# Designing a nanobody against a Fusarium inhibitor I9 domain-containing protein

The target is an inhibitor I9 domain-containing protein from Fusarium.

Target sequence: MACQAPLLNDDLPSKDRVKDSYIVYLRPGYSLDDHANAIQGGLESHIDHVYSFIKEKVVYVAVSVDKTLLAAIRADPKVEKVEVQGSVNPAAA

Starting nanobody, numbered sequentially rather than by an antibody scheme: QVQLVESGGGLVQPRGSLRLSCAASGFTISRFPMSWYRQAPGKEREMVSTIFRDGDLKNYSDSVKGRFTISRDNAKNTVYLHMNSLKPEDTAVYYCNAESGPDSPWGQGTQVTVSS

All structures and binding outcomes here are computer predictions, not laboratory measurements.

## Design 1: F52S

Binder F52, in CDR2, sits against target Y25, Y51, F53 and V59. What happens when it becomes serine?

Result: Predicted binding is greatly reduced, and the complex cannot be modelled reliably. Serine is probably too small and polar for this hydrophobic patch. The starting nanobody remains the current lead.

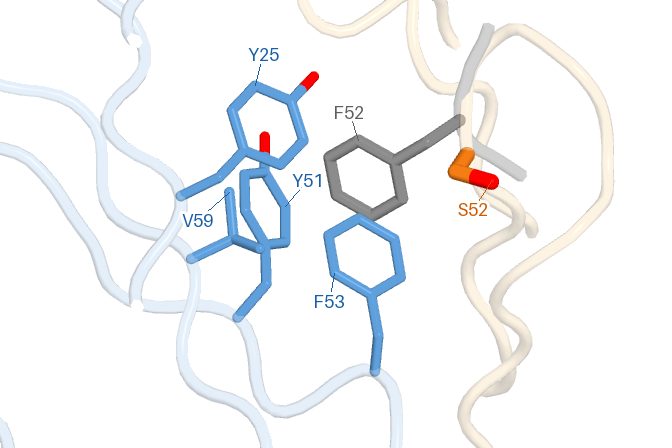
F52S with target Y25, Y51, F53 and V59, showing the old side chain in gray, the new one in orange and target residues in blue. Only one of the repeated predictions is pictured each time, with dashes for its possible hydrogen bonds; the discussion ignores those that don't recur across predictions.

## Design 2: T28P and N59S

Binder T28, in CDR1, has no consistent target contact, while N59, in CDR2, touches target F53. How do T28P and N59S fare together?

Result: The pair is predicted to strengthen binding, and both mutations enter the current lead. P28 still has no regular partner, but S59 hydrogen-bonds to the backbone of target S52. That bond may help, or proline may stiffen CDR1; their contributions cannot be separated.

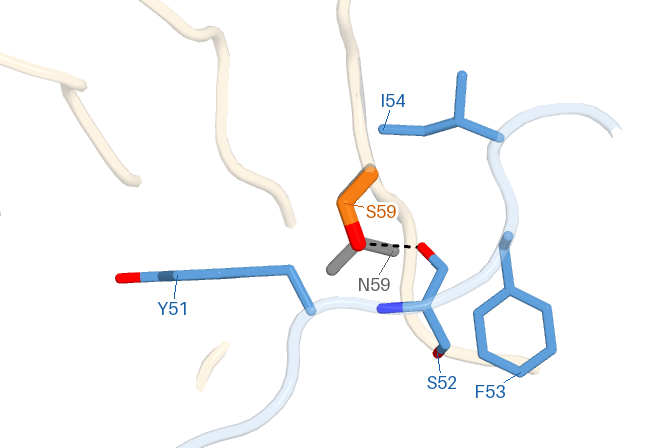
N59S with target Y51, S52, F53 and I54.

## Design 3: L57A

In the current lead, L57 of CDR2 rests against target Y25 and K57. What does trimming it to alanine do?

Result: Predicted affinity decreases, so leucine stays. A57 touches target F53 instead, and binder R31 loses contact with target L12. Alanine seems too short to reach leucine's partners.

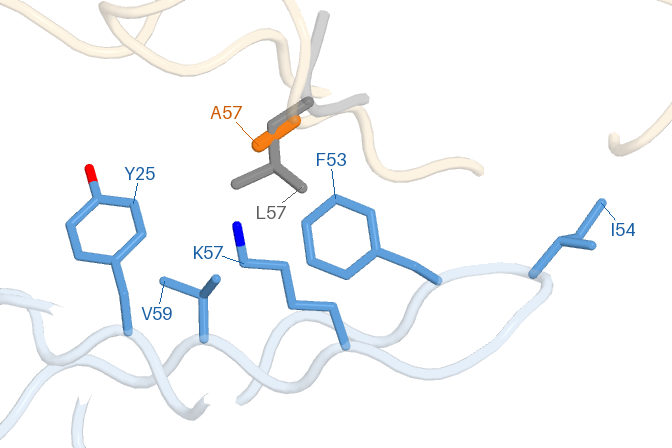
L57A with target Y25, F53, I54, K57 and V59.

## Design 4: S100I

Binder S100, in CDR3, lies against target loop residues S87 and V88. How does hydrophobic isoleucine compare?

Result: It is far inferior by the score and is dropped. No dependable binding arrangement emerges, so crowding by the branched side chain is only a possible explanation.

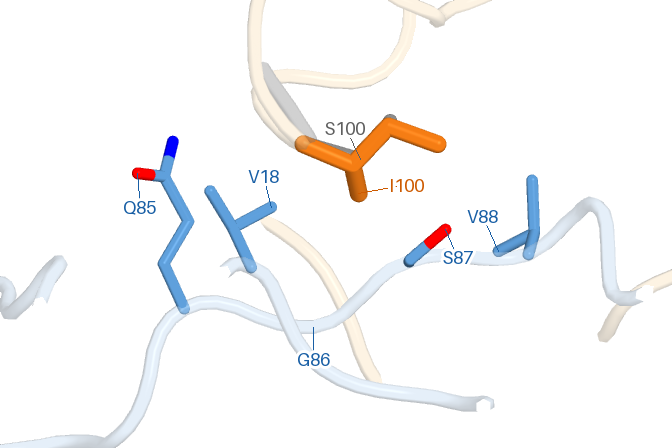
S100I with target V18, Q85, G86, S87 and V88.

## Design 5: G101Q

Binder G101, in CDR3, only grazes target V18 and Q85. What follows from giving it a glutamine side chain?

Result: The mutation is predicted to weaken binding sharply and is not kept. Q101 hydrogen-bonds to the backbone of target G86 and V88 and touches S87 and V88. However, binder M47 loses contact with target H49, and binder R53 and S59 lose hydrogen bonds to target N9 and S52, respectively. Accommodating glutamine may shift the wider interface.

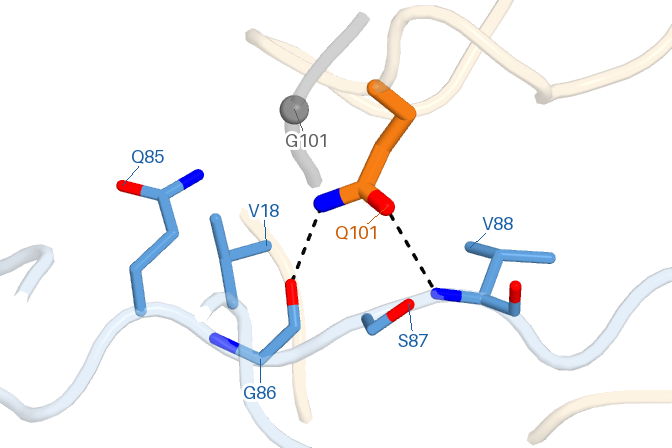
G101Q with target V18, Q85, G86, S87 and V88.

## Design 6: R31G and S100W

Binder R31, in CDR1, makes a backbone hydrogen bond to target N9, a salt bridge with D11 and contact with L12. Binder S100 meets target S87 and V88. What do R31G and S100W do together?

Result: Predicted affinity decreases steeply, and neither is retained. The nanobody cannot be placed with confidence. Either the lost charge or tryptophan's bulk could be responsible.

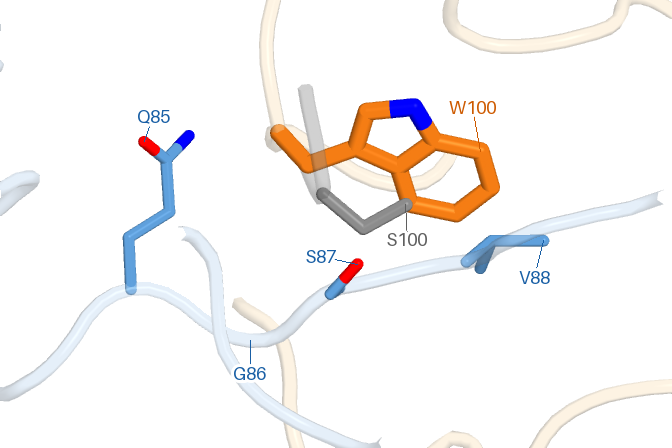
S100W with target Q85, G86, S87 and V88.

## Design 7: T50S

Binder T50, in CDR2, touches Y51 on a target strand. What happens when T50S removes a methyl group?

Result: Predicted binding is reduced, so threonine stays. S50 still touches target Y51, and the contacts do not explain the difference.

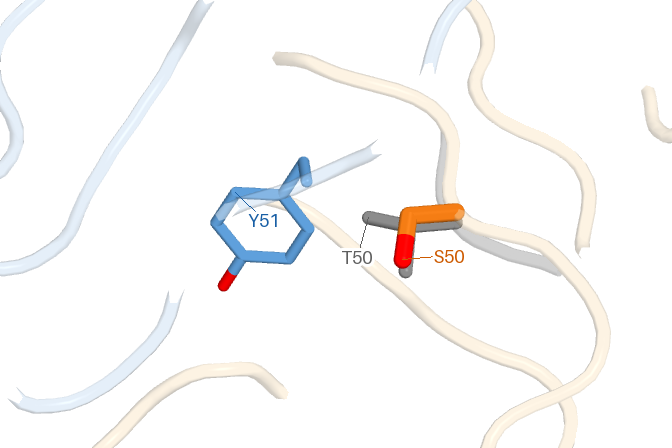
T50S with target Y51.

## Design 8: P105R

Binder P105, in CDR3, just brushes target V88 and N89. How does a flexible, positively charged arginine fare here?

Result: P105R is predicted to boost binding and joins the current lead. R105 has no lasting target contact, but binder D103 now touches target N89, and binder R53 trades its hydrogen bond to target N9 for packing. Binder M47 loses contact with target H49, and binder S59 its bond to target S52. The benefit may be indirect, with proline's removal letting CDR3 settle differently.

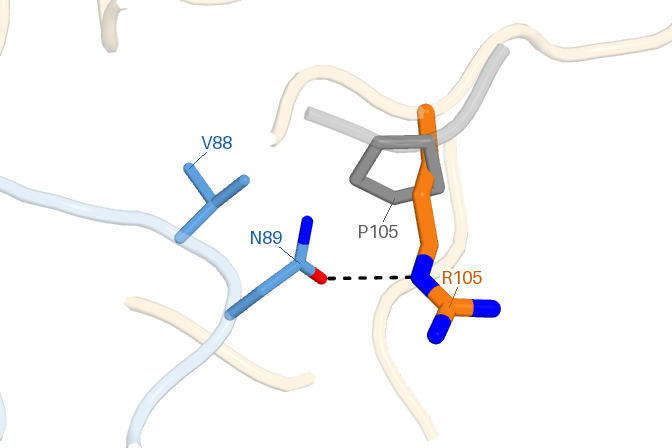
P105R with target V88 and N89.

## Design 9: R105K

Binder R105 has no regular partner on the target. What does exchanging it for lysine do?

Result: Predicted binding is essentially unchanged, and the current lead keeps arginine. K105 also lacks a partner, and binder D103 stops packing against target N89. Arginine's particular shape appears unimportant here.

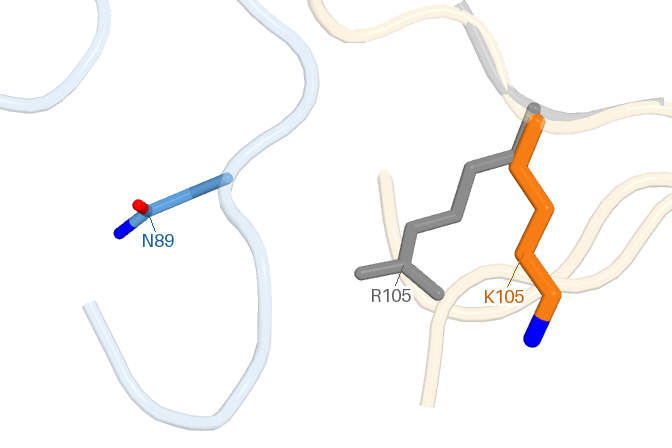
R105K with target N89.

## Design 10: R31Y

Binder R31 hydrogen-bonds to target N9, pairs with D11 and touches L12. How does tyrosine compare?

Result: It is inferior by the score and is set aside. Y31 keeps the backbone bond to target N9 and contact with L12, but loses the other N9 bond and the D11 salt bridge. Binder R53 regains its bond to target N9, which apparently cannot offset the missing charge pair.

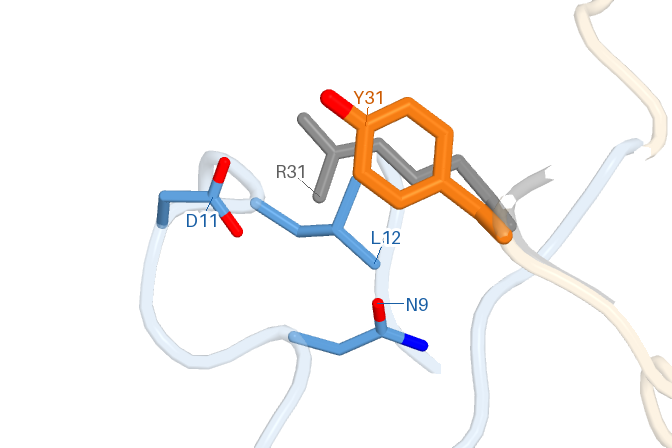
R31Y with target N9, D11 and L12.

## Design 11: G101A

In the current lead, G101 makes only glancing contact with target Q85. What does adding alanine's methyl group do?

Result: Predicted binding is greatly reduced, so glycine stays. A101 reaches target V18, and binder S59 and S100 gain bonds to the target backbone, while framework K65 loses contact with target I54. Since glutamine also fares poorly, CDR3 may depend on glycine's small size or backbone freedom.

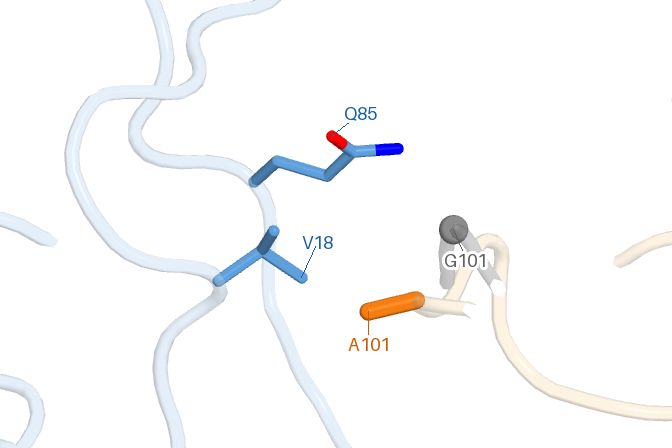
G101A with target V18 and Q85.

## Design 12: F32P and L57I

Binder F32, in CDR1, covers target G86, S87 and V88, while binder L57 meets target Y25, F53 and K57. What is the effect of F32P with L57I?

Result: The pair is predicted to diminish binding severely and is discarded. P32 retains only target V88, and I57 loses target K57. Binder R31 abandons target N9 and D11 for G86 and S87. This suggests that proline reshapes CDR1, although L57I may share the blame.

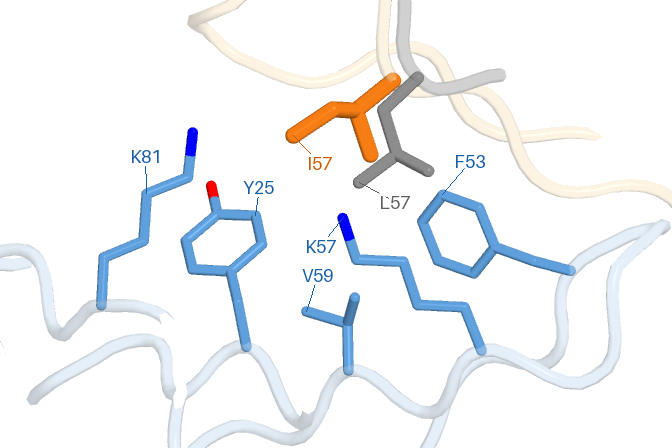
L57I with target Y25, F53, K57, V59 and K81.

## Design 13: F32Y and S59N

Binder F32 lies along target G86, S87 and V88, and binder S59 touches target F53. What happens when F32Y adds a hydroxyl and S59N restores the starting asparagine?

Result: Predicted affinity decreases markedly, and the current lead stands. Y32 loses target S87, N59 touches target Y51 as well as F53, and binder K65 loses target I54. The hydroxyl may fit the target loop poorly, but neither mutation is tested alone.

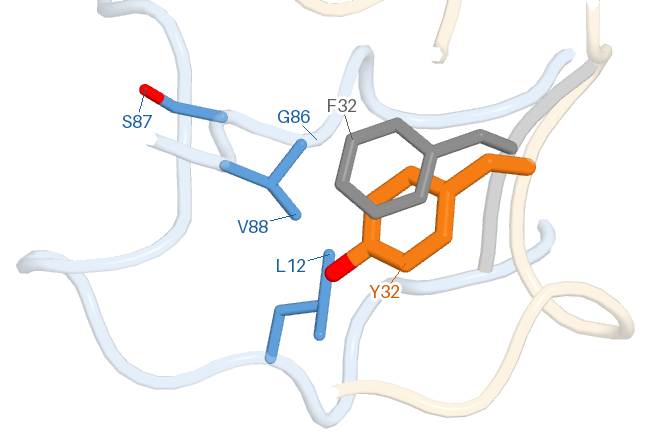
F32Y with target L12, G86, S87 and V88.

## Design 14: R31V and L57Y

Binder R31 engages target N9, D11 and L12, while binder L57 contacts target Y25, F53 and K57. How do R31V and L57Y fare together?

Result: This design is far inferior by the score and is dropped. V31 merely skims target N9 and E83, and Y57 exchanges target F53 for V59. Binder F52 also loses target F53, and binder R53 its salt bridge with target E83. Lost charge pairing and disturbed aromatic packing may both contribute.

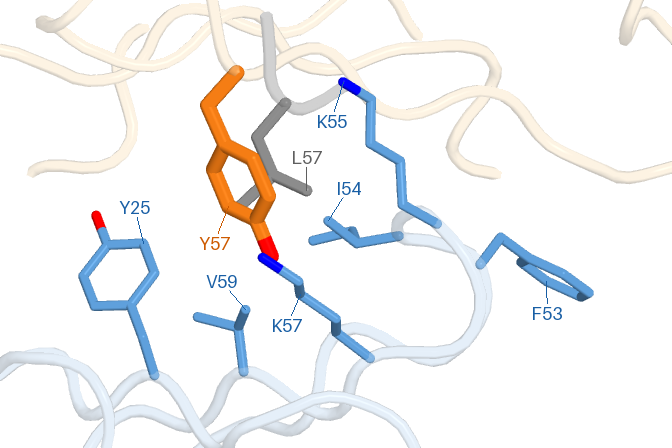
L57Y with target Y25, F53, I54, K55, K57 and V59.

## Design 15: R31F

Binder R31 makes polar contacts with target N9 and D11 and leans on L12. What does phenylalanine do in its place?

Result: R31F is predicted to weaken binding greatly, so arginine stays. Only the backbone bond to target N9 survives at this position. Binder R53 and D54 also lose their salt bridges with target E83 and K81, which may explain why the cost exceeds tyrosine's.

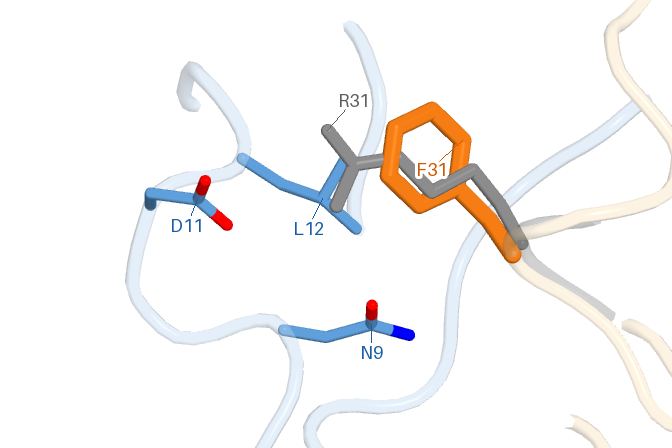
R31F with target N9, D11 and L12.

## Design 16: R53Q

Binder R53, in CDR2, touches target N9 and forms a salt bridge with E83. How does neutral glutamine compare?

Result: Predicted binding is sharply reduced, and the mutation is not kept. Q53 touches and hydrogen-bonds to target E83 but no longer reaches N9. A neutral hydrogen bond appears to be a poor substitute for arginine's charge and length.

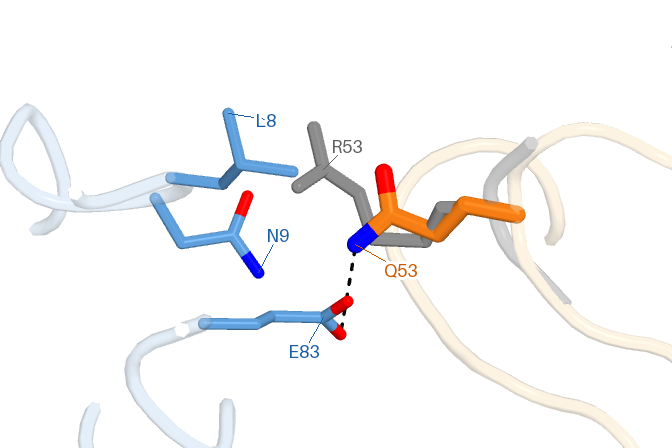
R53Q with target L8, N9 and E83.

## Design 17: E99G

Binder E99, in CDR3, rests against and hydrogen-bonds to target Y51, and its backbone bonds to target Q85. What happens with glycine here?

Result: Predicted affinity decreases greatly, so glutamate stays. G99 holds no consistent contact. Binder S100 gains a bond to target Q85 but loses V88, and binder D103 stops packing against target N89. Glutamate probably anchors CDR3 and positions its neighbors.

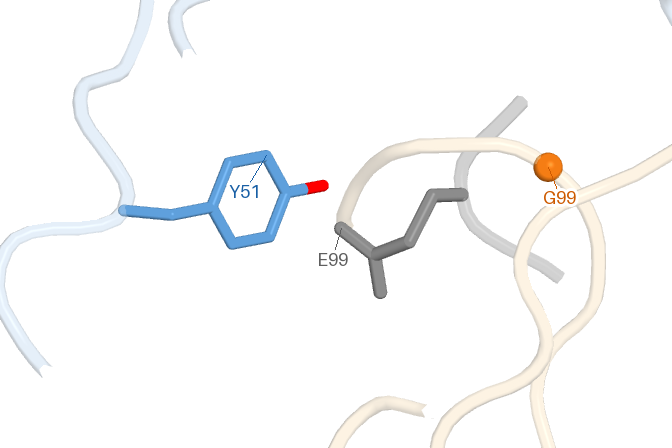
E99G with target Y51.

## Design 18: S100T

Binder S100 contacts target S87 and V88. How does threonine fare, keeping the hydroxyl and adding a methyl group?

Result: S100T is predicted to diminish binding steeply and is set aside. T100 adds contact with target G86, but binder R53 and D103 lose their packing against target N9 and N89. As with isoleucine, extra bulk may unsettle a close fit.

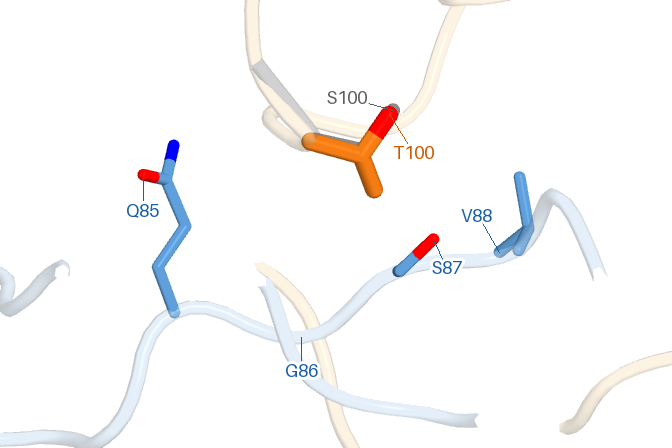
S100T with target Q85, G86, S87 and V88.

## The final design and what the target favors

The best design is design 8, carrying T28P, N59S and P105R. Its predicted binding is greatly improved over the start, and its interface is modelled with moderate confidence.

Final sequence: QVQLVESGGGLVQPRGSLRLSCAASGFPISRFPMSWYRQAPGKEREMVSTIFRDGDLKSYSDSVKGRFTISRDNAKNTVYLHMNSLKPEDTAVYYCNAESGPDSRWGQGTQVTVSS

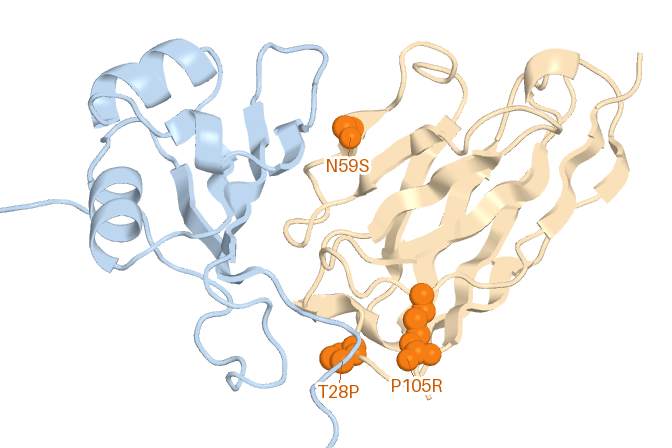
The final complex, with the target in pale blue, the binder in pale orange and the side chains changed by T28P, N59S and P105R as orange spheres.

The predictions favor a hydrophobic center: aromatic binder F52 against target Y25, Y51, F53 and V59, supported by binder T50 and L57. Around it, they favor long, positive side chains at binder R31 and R53, paired with target D11 and E83, and glutamate at binder 99, bonded to target Y51.

Along target Q85 to V88, they favor small residues at binder S100 and G101. Binder F32 also covers this stretch, although the case for keeping it rests on paired mutations. The predicted gains come from the binder's periphery: P28 together with S59, and arginine or lysine replacing P105.

The predictions argue against shrinking the hydrophobic center, removing the charged anchors or enlarging binder positions 100 and 101, even when a larger side chain adds local contacts.